User: My target is 4a-hydroxytetrahydrobiopterin dehydratase from Alphaproteobacteria. Where does this nanobody sit on it?

Target: MDPICEACLETADPADQKDIDAFTASSKEWMLVVEDNTPKLTKVYKFANFEEAQDYTNKVSRLAEDVGHHPVIVLQWGSVQVTWWSHKIKNIHPLDLILAERCDLAYAETKQIQV

Starting nanobody: QVQLVETGGGLVQPGGSLRLSCAASGFTISPFIMGWARQVPGKGLEWVSYILPLGFAKYQDSVKGRFTISRDNAKSTVYLQMNSLKPEDTAVYYCATIEVRADQPEVDVSWGQGTQVTVSS

The predicted pose of the binder on its target:
């Protein structure tokens, strides 16, 4: 049985700093920010209009529901900002890195790179 | 020089198997979404599968359960194991990198040279 959300456990181990550093170095537009002493990963995606941005937001929302772990999503005309962190540990969990990558995939799918 | 080179194509009977390889040179694949697309006669280009840097893979419905994508970042190589091949799998198969950039409304796709797979009696 697949775990619903390992990042939701108080005993979950945060991601190693080297893995976070490797991720942000390779995925340049994902930024590590610290808010209220909590490191978070954030990225802004651009779109041609509000409807395309809304479609992307729905894909990210479905992903979050399927996994049981949820980001902050800010939807605006022509842009969506997605922010991942794990509330229980107030830190970044390896699942946040996985989900950040899947947000990039959702963006590519919105741009019609679909299977 | 940055290149993607596919190998492993050929002629195979229905029900057979092939393993495609995609070797990258001039860069490392580790940060990229890697994918396979195919040019099916009469249907145009379609995405078959892709695999994310941390290993999540997704497949076109028609190949689920028959095809497996994998990556070896140390060898800068992506694989597509194709089992239970059918005549409709006949196509030129291309390896690709997919790069999502935040400051652009488009994605960047870089293509390999392609390898022919023919499934026929």
């Amino acid at each position: 049985m697949d775990p619903i959300c390992e990042a939701c456990l108080e005993t979950a181990d945060p991601a190693d700093q080297k893995d976070i550093d490797a991720f942000t170095a390779s995925s340049k537009e994902w930024m590590l920010v610290v808010e209220d002493n909590t490191p978070k990963l954030t990225k802004v995606y651009k779109f041609a209009n509000f409807e395309e941005a809304q479609d992307y937001t729905n894909k990210v929302s479905r992903l979050a529901e399927d996994v049981g772990h949820h980001p902050v999503i800010v939807l605006q005309w022509g842009s969506v900002q997605v922010t991942w962190w794990s509330h229980k540990i107030k830190n970044i969990h390896p699942l946040d890195l996985i989900l950040a990558e899947r947000c990039d995939l959702a963006y590519a799918e919105t741009k019609q790179i679909q299977v | 020089q940055v290149q993607l080179v596919e190998t492993g194509g050929g002629l195979v009977q229905p029900g057979g198997s092939l393993r495609l390889s995609c070797a990258a040179s001039g860069f490392t694949i580790s940060p990229f979404i890697m994918g396979w697309a195919r040019q099916v006669p009469g249907k145009g280009l379609e995405w078959v599968s892709y695999i994310l840097p941390l290993g999540f893979a997704k497949y076109q419905d028609s190949v689920k359960g028959r095809f497996t994508i994998s990556r070896d970042n140390a060898k800068s190589t992506v694989y597509l194991q194709m089992n239970s091949l059918k005549p409709e799998d006949t196509a030129v198969y291309y390896c690709a990198t997919i790069e999502v950039r935040a400051d652009q409304p488009e994605v960047d796709v870089s293509w390999g040279q392609g390898t022919q797979v023919t499934v026929s009696s």

Reply: The site centres on the target's helix from L97 to K111, with its tail and a patch around S26 and E29. All structures and binding effects here are computed predictions, not measurements. Numbering is sequential along each chain, with no antibody scheme.

The binder's CDR2 covers target I98, E101, R102 and L105, while CDR3 reaches target E29, Y107, K111 and I113. Each mutant is built on, and compared with, the best design so far, called the template. Replacements are always in the binder.

User: What does I33H+V100L do?

Reply: It ranks far worse. In the template, I33 in CDR1 rests on target L105, and V100 in CDR3 meets target Y45, D104 and Y107. The mutant has no reliable pose, so no new contacts explain the drop. Histidine's polarity or leucine's bulk could be responsible.

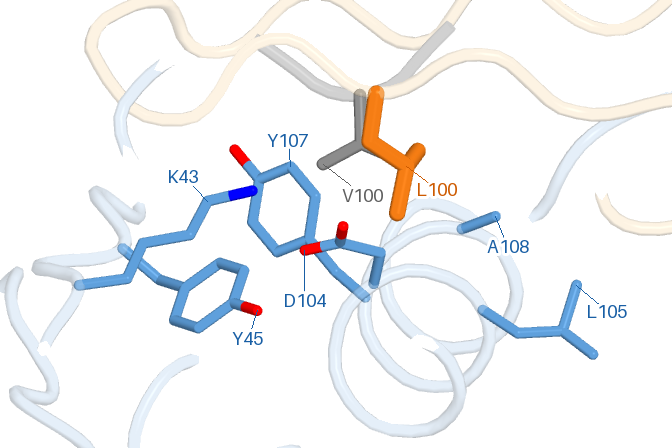
V100L, with the old side chain gray, the new one orange, and target residues including Y45, D104 and Y107 blue. In every panel, a dashed line is a polar contact in that particular model; the text follows the consensus of the predictions, so the two can differ.

User: And I98L?

Reply: This mutant ranks far lower. Binder I98 in CDR3 touches I113 on the target's tail, and with leucine the placement becomes uncertain. The two side chains are the same size, so branching may matter.

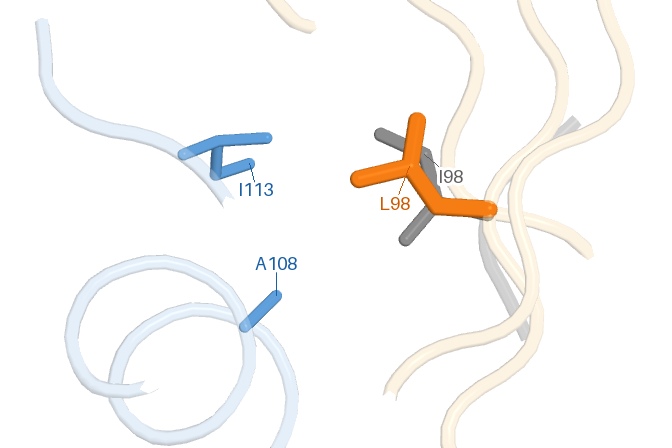
I98L beside target A108 and I113.

User: What about D103E?

Reply: It is predicted to be very harmful to this template. Binder D103 in CDR3 lies near target E29, another negative charge. A longer acid might sharpen the repulsion, but there is no dependable pose to check.

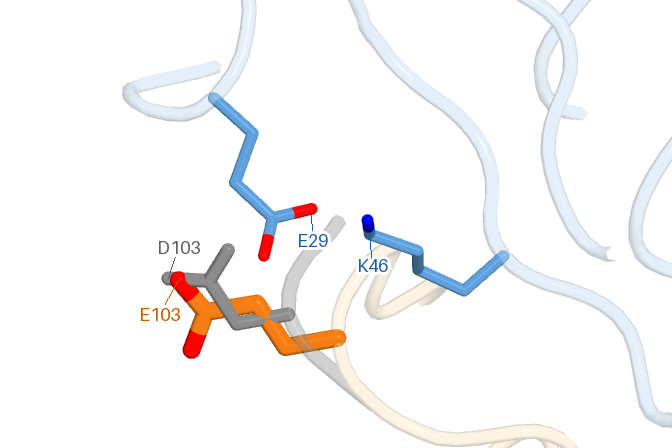
D103E with target E29 and K46.

User: How does P31L+L54K fare?

Reply: It is far less likely to bind, by the model. P31 in CDR1 contacts target S26, while L54 in CDR2 lies against target I98 and E101, hydrogen-bonding to the latter through its backbone. The mutant cannot be placed confidently. Losing either proline's rigidity or leucine's packing may outweigh any attraction between lysine and the acid.

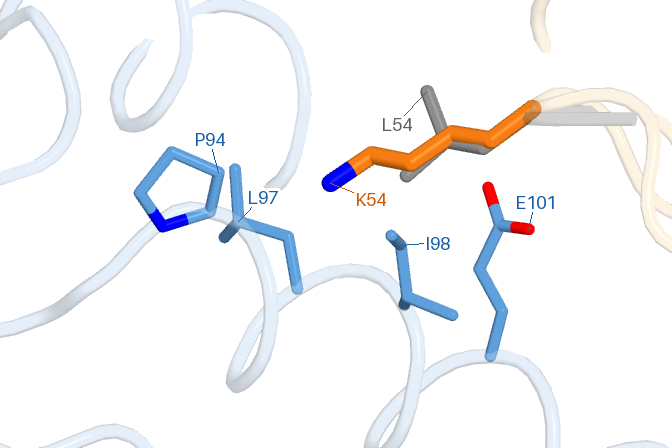
L54K overlaid on the template's pose, near target L97, I98 and E101.

User: What happens with A102L+Q104V?

Reply: The pair ranks much worse. In CDR3, A102 touches target E29, and the Q104 backbone hydrogen-bonds to target Y107. Crowding or a changed loop shape is plausible, though the mutant's contacts are unknown.

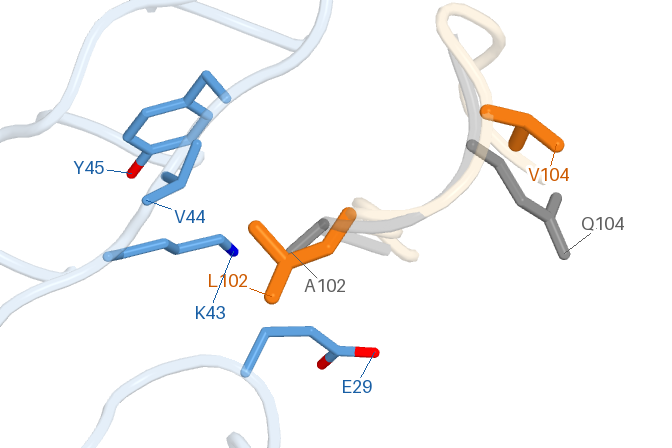
A102L+Q104V with target E29, K43, V44 and Y45.

User: And V107S?

Reply: It ranks far lower. Binder V107 in CDR3 nestles among target Y107, K111 and I113. Serine yields no trustworthy pose, perhaps because it is too small and polar to cover those carbon-rich side chains.

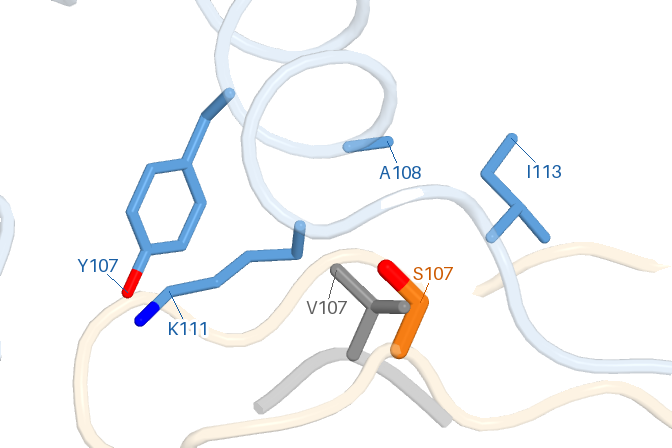
V107S among target Y107, A108, K111 and I113.

User: What does P53Q do?

Reply: The replacement is predicted to be strongly harmful. Binder P53 presses against target E101, whereas glutamine leaves the complex unresolved. Proline restricts the backbone, so it may hold CDR2 in a shape that suits the helix.

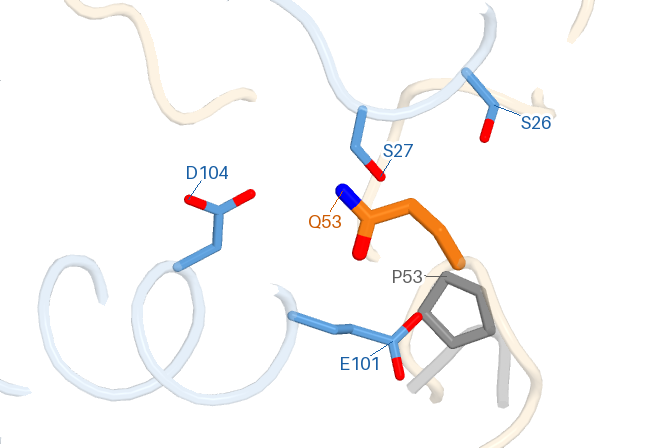
P53Q near target S26, S27, E101 and D104.

User: How about L52T?

Reply: By the model, this mutant is much less likely to bind. L52 in CDR2 spans target E101, R102 and L105. No convincing pose emerges with threonine, which may be too short to reach both the leucine and the carbon stems of the charged residues.

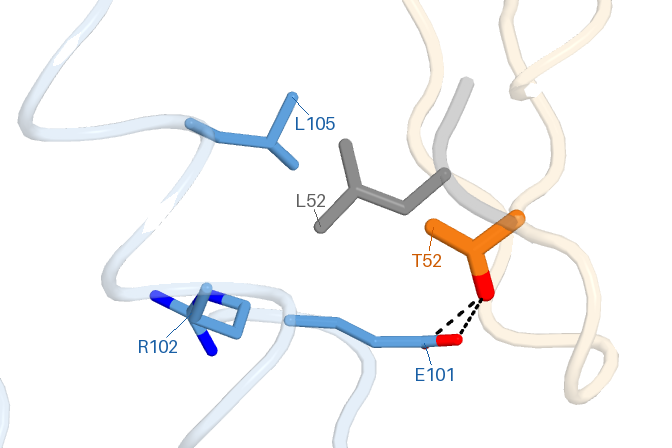
L52T facing target E101, R102 and L105.

User: And L54I?

Reply: It ranks far worse. Binder L54 supplies packing against target I98 and E101 plus a backbone hydrogen bond, and the mutant's arrangement is uncertain. Isoleucine is similarly hydrophobic, which suggests that shape matters here too.

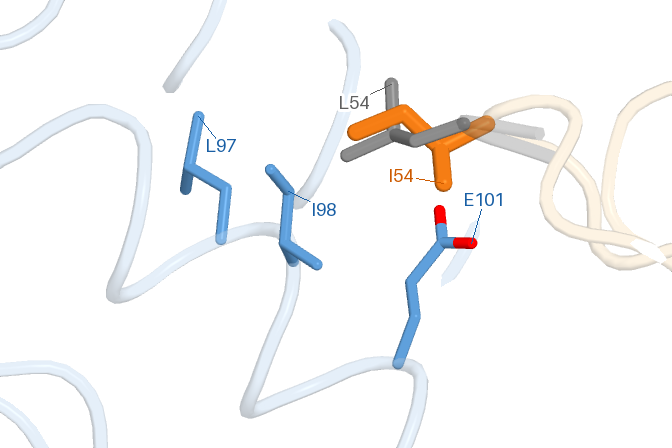
L54I beside target L97, I98 and E101.

User: What about I98V+V109A?

Reply: Together they rank much lower. Binder I98 leans on target I113, which V109, also in CDR3, only grazes. Shrinking both may leave the tail poorly covered, but the mutant has no clear placement, and neither replacement can be singled out.

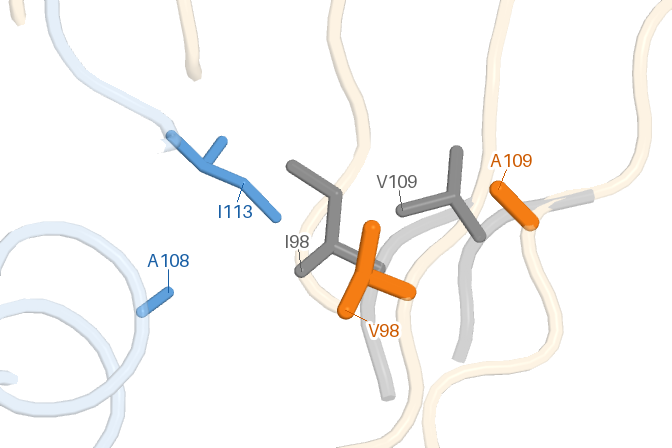
I98V+V109A overlaid on the template's pose, with target A108 and I113.

User: How does P31D+L54F do?

Reply: It is predicted to be very harmful. The template's contacts from P31 to target S26, and from L54 to target I98 and E101, give way to an unreliable pose. The added charge or the bulky ring might fit poorly.

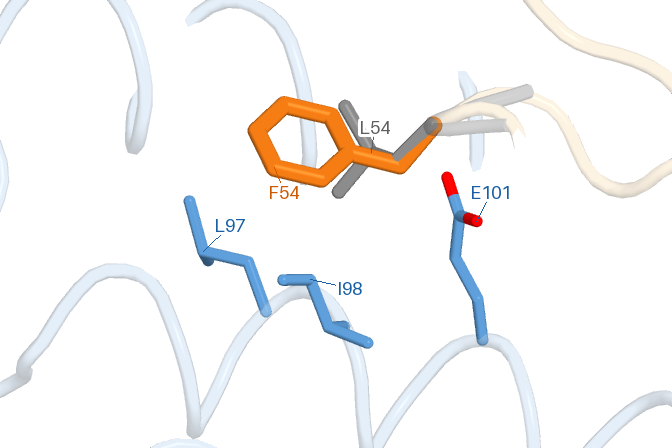
L54F overlaid on the template's pose, with target L97, I98 and E101.

User: What happens with F56Y+P105N?

Reply: This mutant ranks far better and becomes the template. In CDR2, F56 lies on target R102 and L105, whereas Y56 makes no consistent contact in this prediction. In CDR3, P105 offers a backbone hydrogen bond to target K111. N105 also bonds to that lysine and adds packing against target K46 and F47.

Nearby, the binder's D103 backbone gains a hydrogen bond to target E29, while its Q104 backbone loses the one to target Y107. Exchanging proline for a flexible, polar residue may let CDR3 settle against the target's strand, but neither replacement is tested alone.

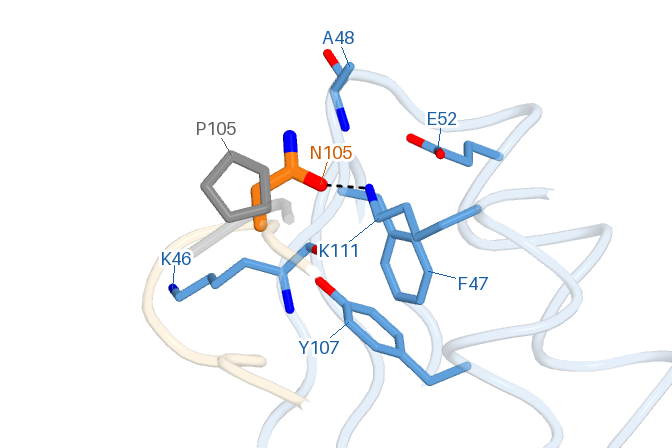
P105N with target K46, F47, Y107 and K111.

User: What does K58N+A102L do?

Reply: It ranks far worse than the new template. K58 in CDR2 forms a salt bridge with target E109, while N58 finds no lasting partner. Binder A102 now touches target Y45 and Y107, and its backbone hydrogen-bonds to target E29 and the K46 backbone. L102 contacts target E29, K43, Y45 and Y107 but makes neither bond.

Binder D103 also lets go of target E29, and binder L52 of target L105. The extra packing apparently cannot repay these losses, though each replacement's share is unknown.

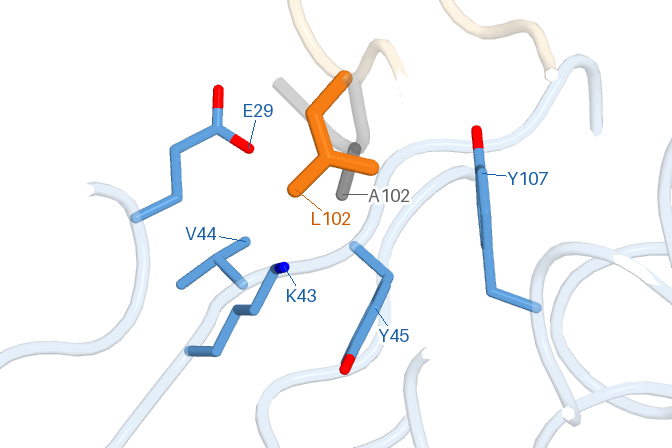
A102L among target E29, K43, Y45 and Y107.

User: And V100I?

Reply: The model makes it far less likely to bind. Binder V100 sits against target D104 and Y107, but the pose shifts and I100 meets target L9 and L95 instead. Binder I33 loses target L105, and binder D103 loses its packing with target E29. The original spot seems to lack room for another methyl group.

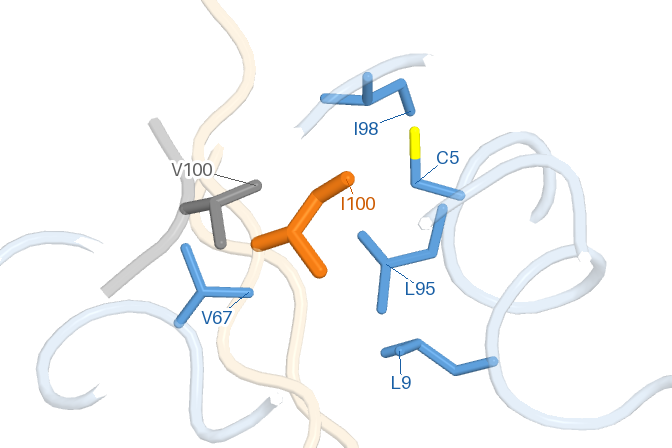
V100I with the old binder overlaid on the new pose, near target C5, L9 and L95.

User: How about L52I+Y56N?

Reply: That pair ranks much lower. Binder L52 covers target E101, R102 and L105, while Y56 has no stable contact to lose. Altered branching at position 52 might disturb the packing, but without a credible mutant pose the cause stays open.

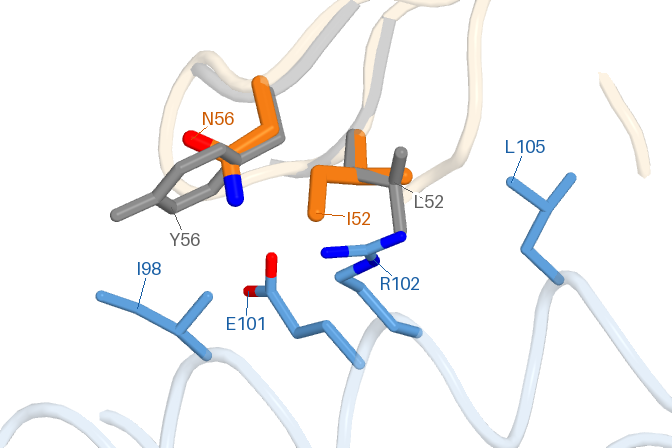
L52I+Y56N overlaid on the template's pose, with target E101, R102 and L105.

User: What does D103E do on this template?

Reply: Here it ranks better and is carried forward. Binder E103 keeps the backbone hydrogen bond to target E29, without aspartate's packing against that residue or its close approach of like charges. Binder I98 loses contact with target I113.

In the rearranged loop, the longer side chain may have more freedom to turn its charge away. The same replacement ranks far worse on the starting design, so its effect depends on the surrounding sequence.

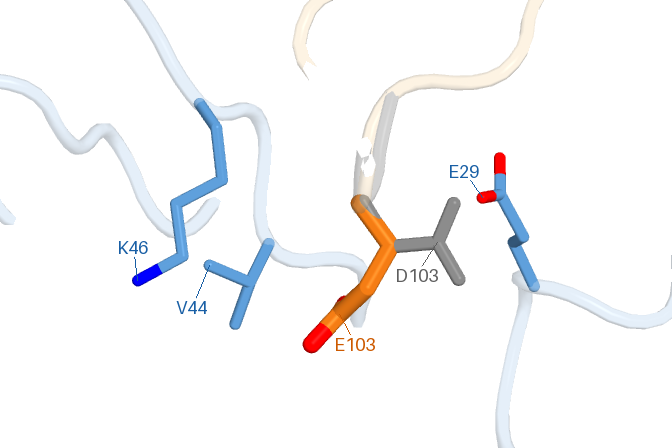
D103E near target E29, V44 and K46.

User: And S30W?

Reply: It ranks lower, so the template stays. S30 in CDR1 only brushes target S26, whereas tryptophan lies against it, and binder N105 gains a hydrogen bond to target Y107. These added contacts do not explain the decline.

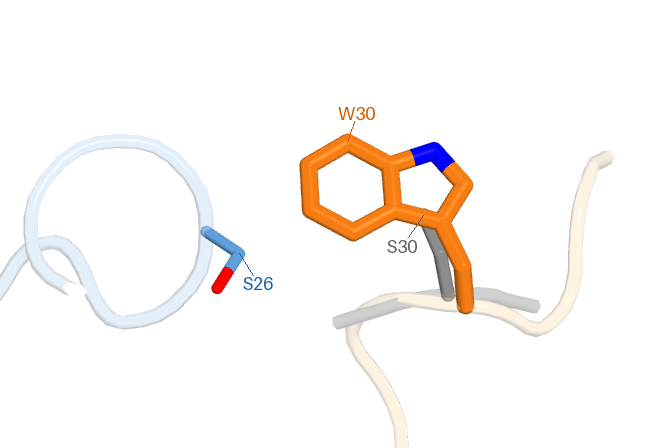
S30W beside target S26.

User: What about P31M+N105Y?

Reply: This is predicted to be severely harmful. Binder P31 touches target S26, and N105 engages target K46, F47 and K111. The mutant's position is uncertain. Tyrosine may be too large for asparagine's place, or CDR1 may need its proline.

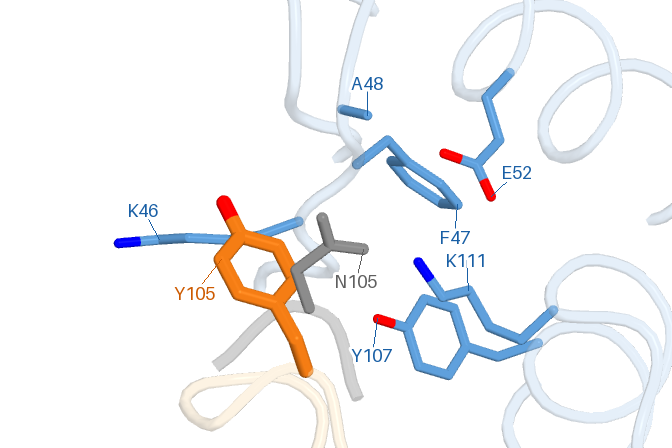
N105Y with target K46, F47, Y107 and K111.

User: How does Y50V fare?

Reply: It ranks higher and becomes the template. Y50 in CDR2 contacts target L105 and I113, while V50 contacts target L105 and V115. Binder K58 also gains packing with target V115, and binder N105 a hydrogen bond to target Y107, although binder I33 loses target D104. A smaller hydrophobic side chain may let the target's tail fit more comfortably.

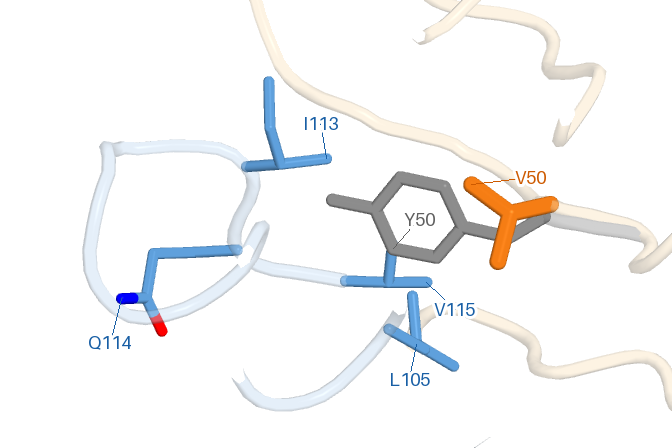
Y50V with target L105, I113, Q114 and V115.

User: Which design is best overall?

Reply: The one carrying Y50V+F56Y+D103E+P105N, which ranks far better than the start and has a confidently predicted interface.

Its sequence: QVQLVETGGGLVQPGGSLRLSCAASGFTISPFIMGWARQVPGKGLEWVSVILPLGYAKYQDSVKGRFTISRDNAKSTVYLQMNSLKPEDTAVYYCATIEVRAEQNEVDVSWGQGTQVTVSS

In this complex, binder Y56 hydrogen-bonds to target R102 and rests against both it and target L105. Binder I98 again touches target I113. Binder E103 lies close to the charge of target E29, so relief of repulsion is a doubtful explanation for its benefit.

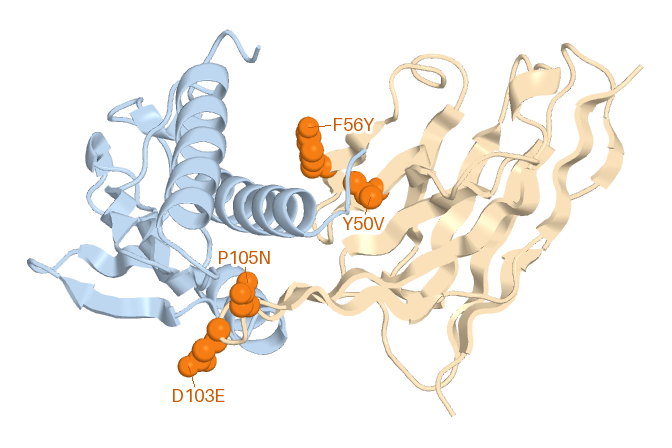
The whole final complex, with the target pale blue, the binder pale orange and side chains that differ from the start as orange spheres.

User: So what does this target want from a binder?

Reply: The predictions favor closely fitted, mostly hydrophobic cover for the helix. Binder I33, V50, L52 and Y56 surround target L105, P53 and L54 meet target E101, and the positive K58 pairs with target E109. Binder W47, V50 and I98 hold the tail.

In CDR3, they favor valines at 100 and 107 against target Y107, a small A102 whose backbone can reach target K46, and a polar N105 bonding to target Y107 and K111. Glutamate at binder position 103 is favored only once F56Y+P105N is present.

They disfavor small polar residues at binder positions 52 and 107, altered branching at 54 and 98, extra bulk at 30 and 100, and glutamine in place of P53. Keeping binder P31, K58 and A102 also looks prudent, though that evidence comes only from paired replacements.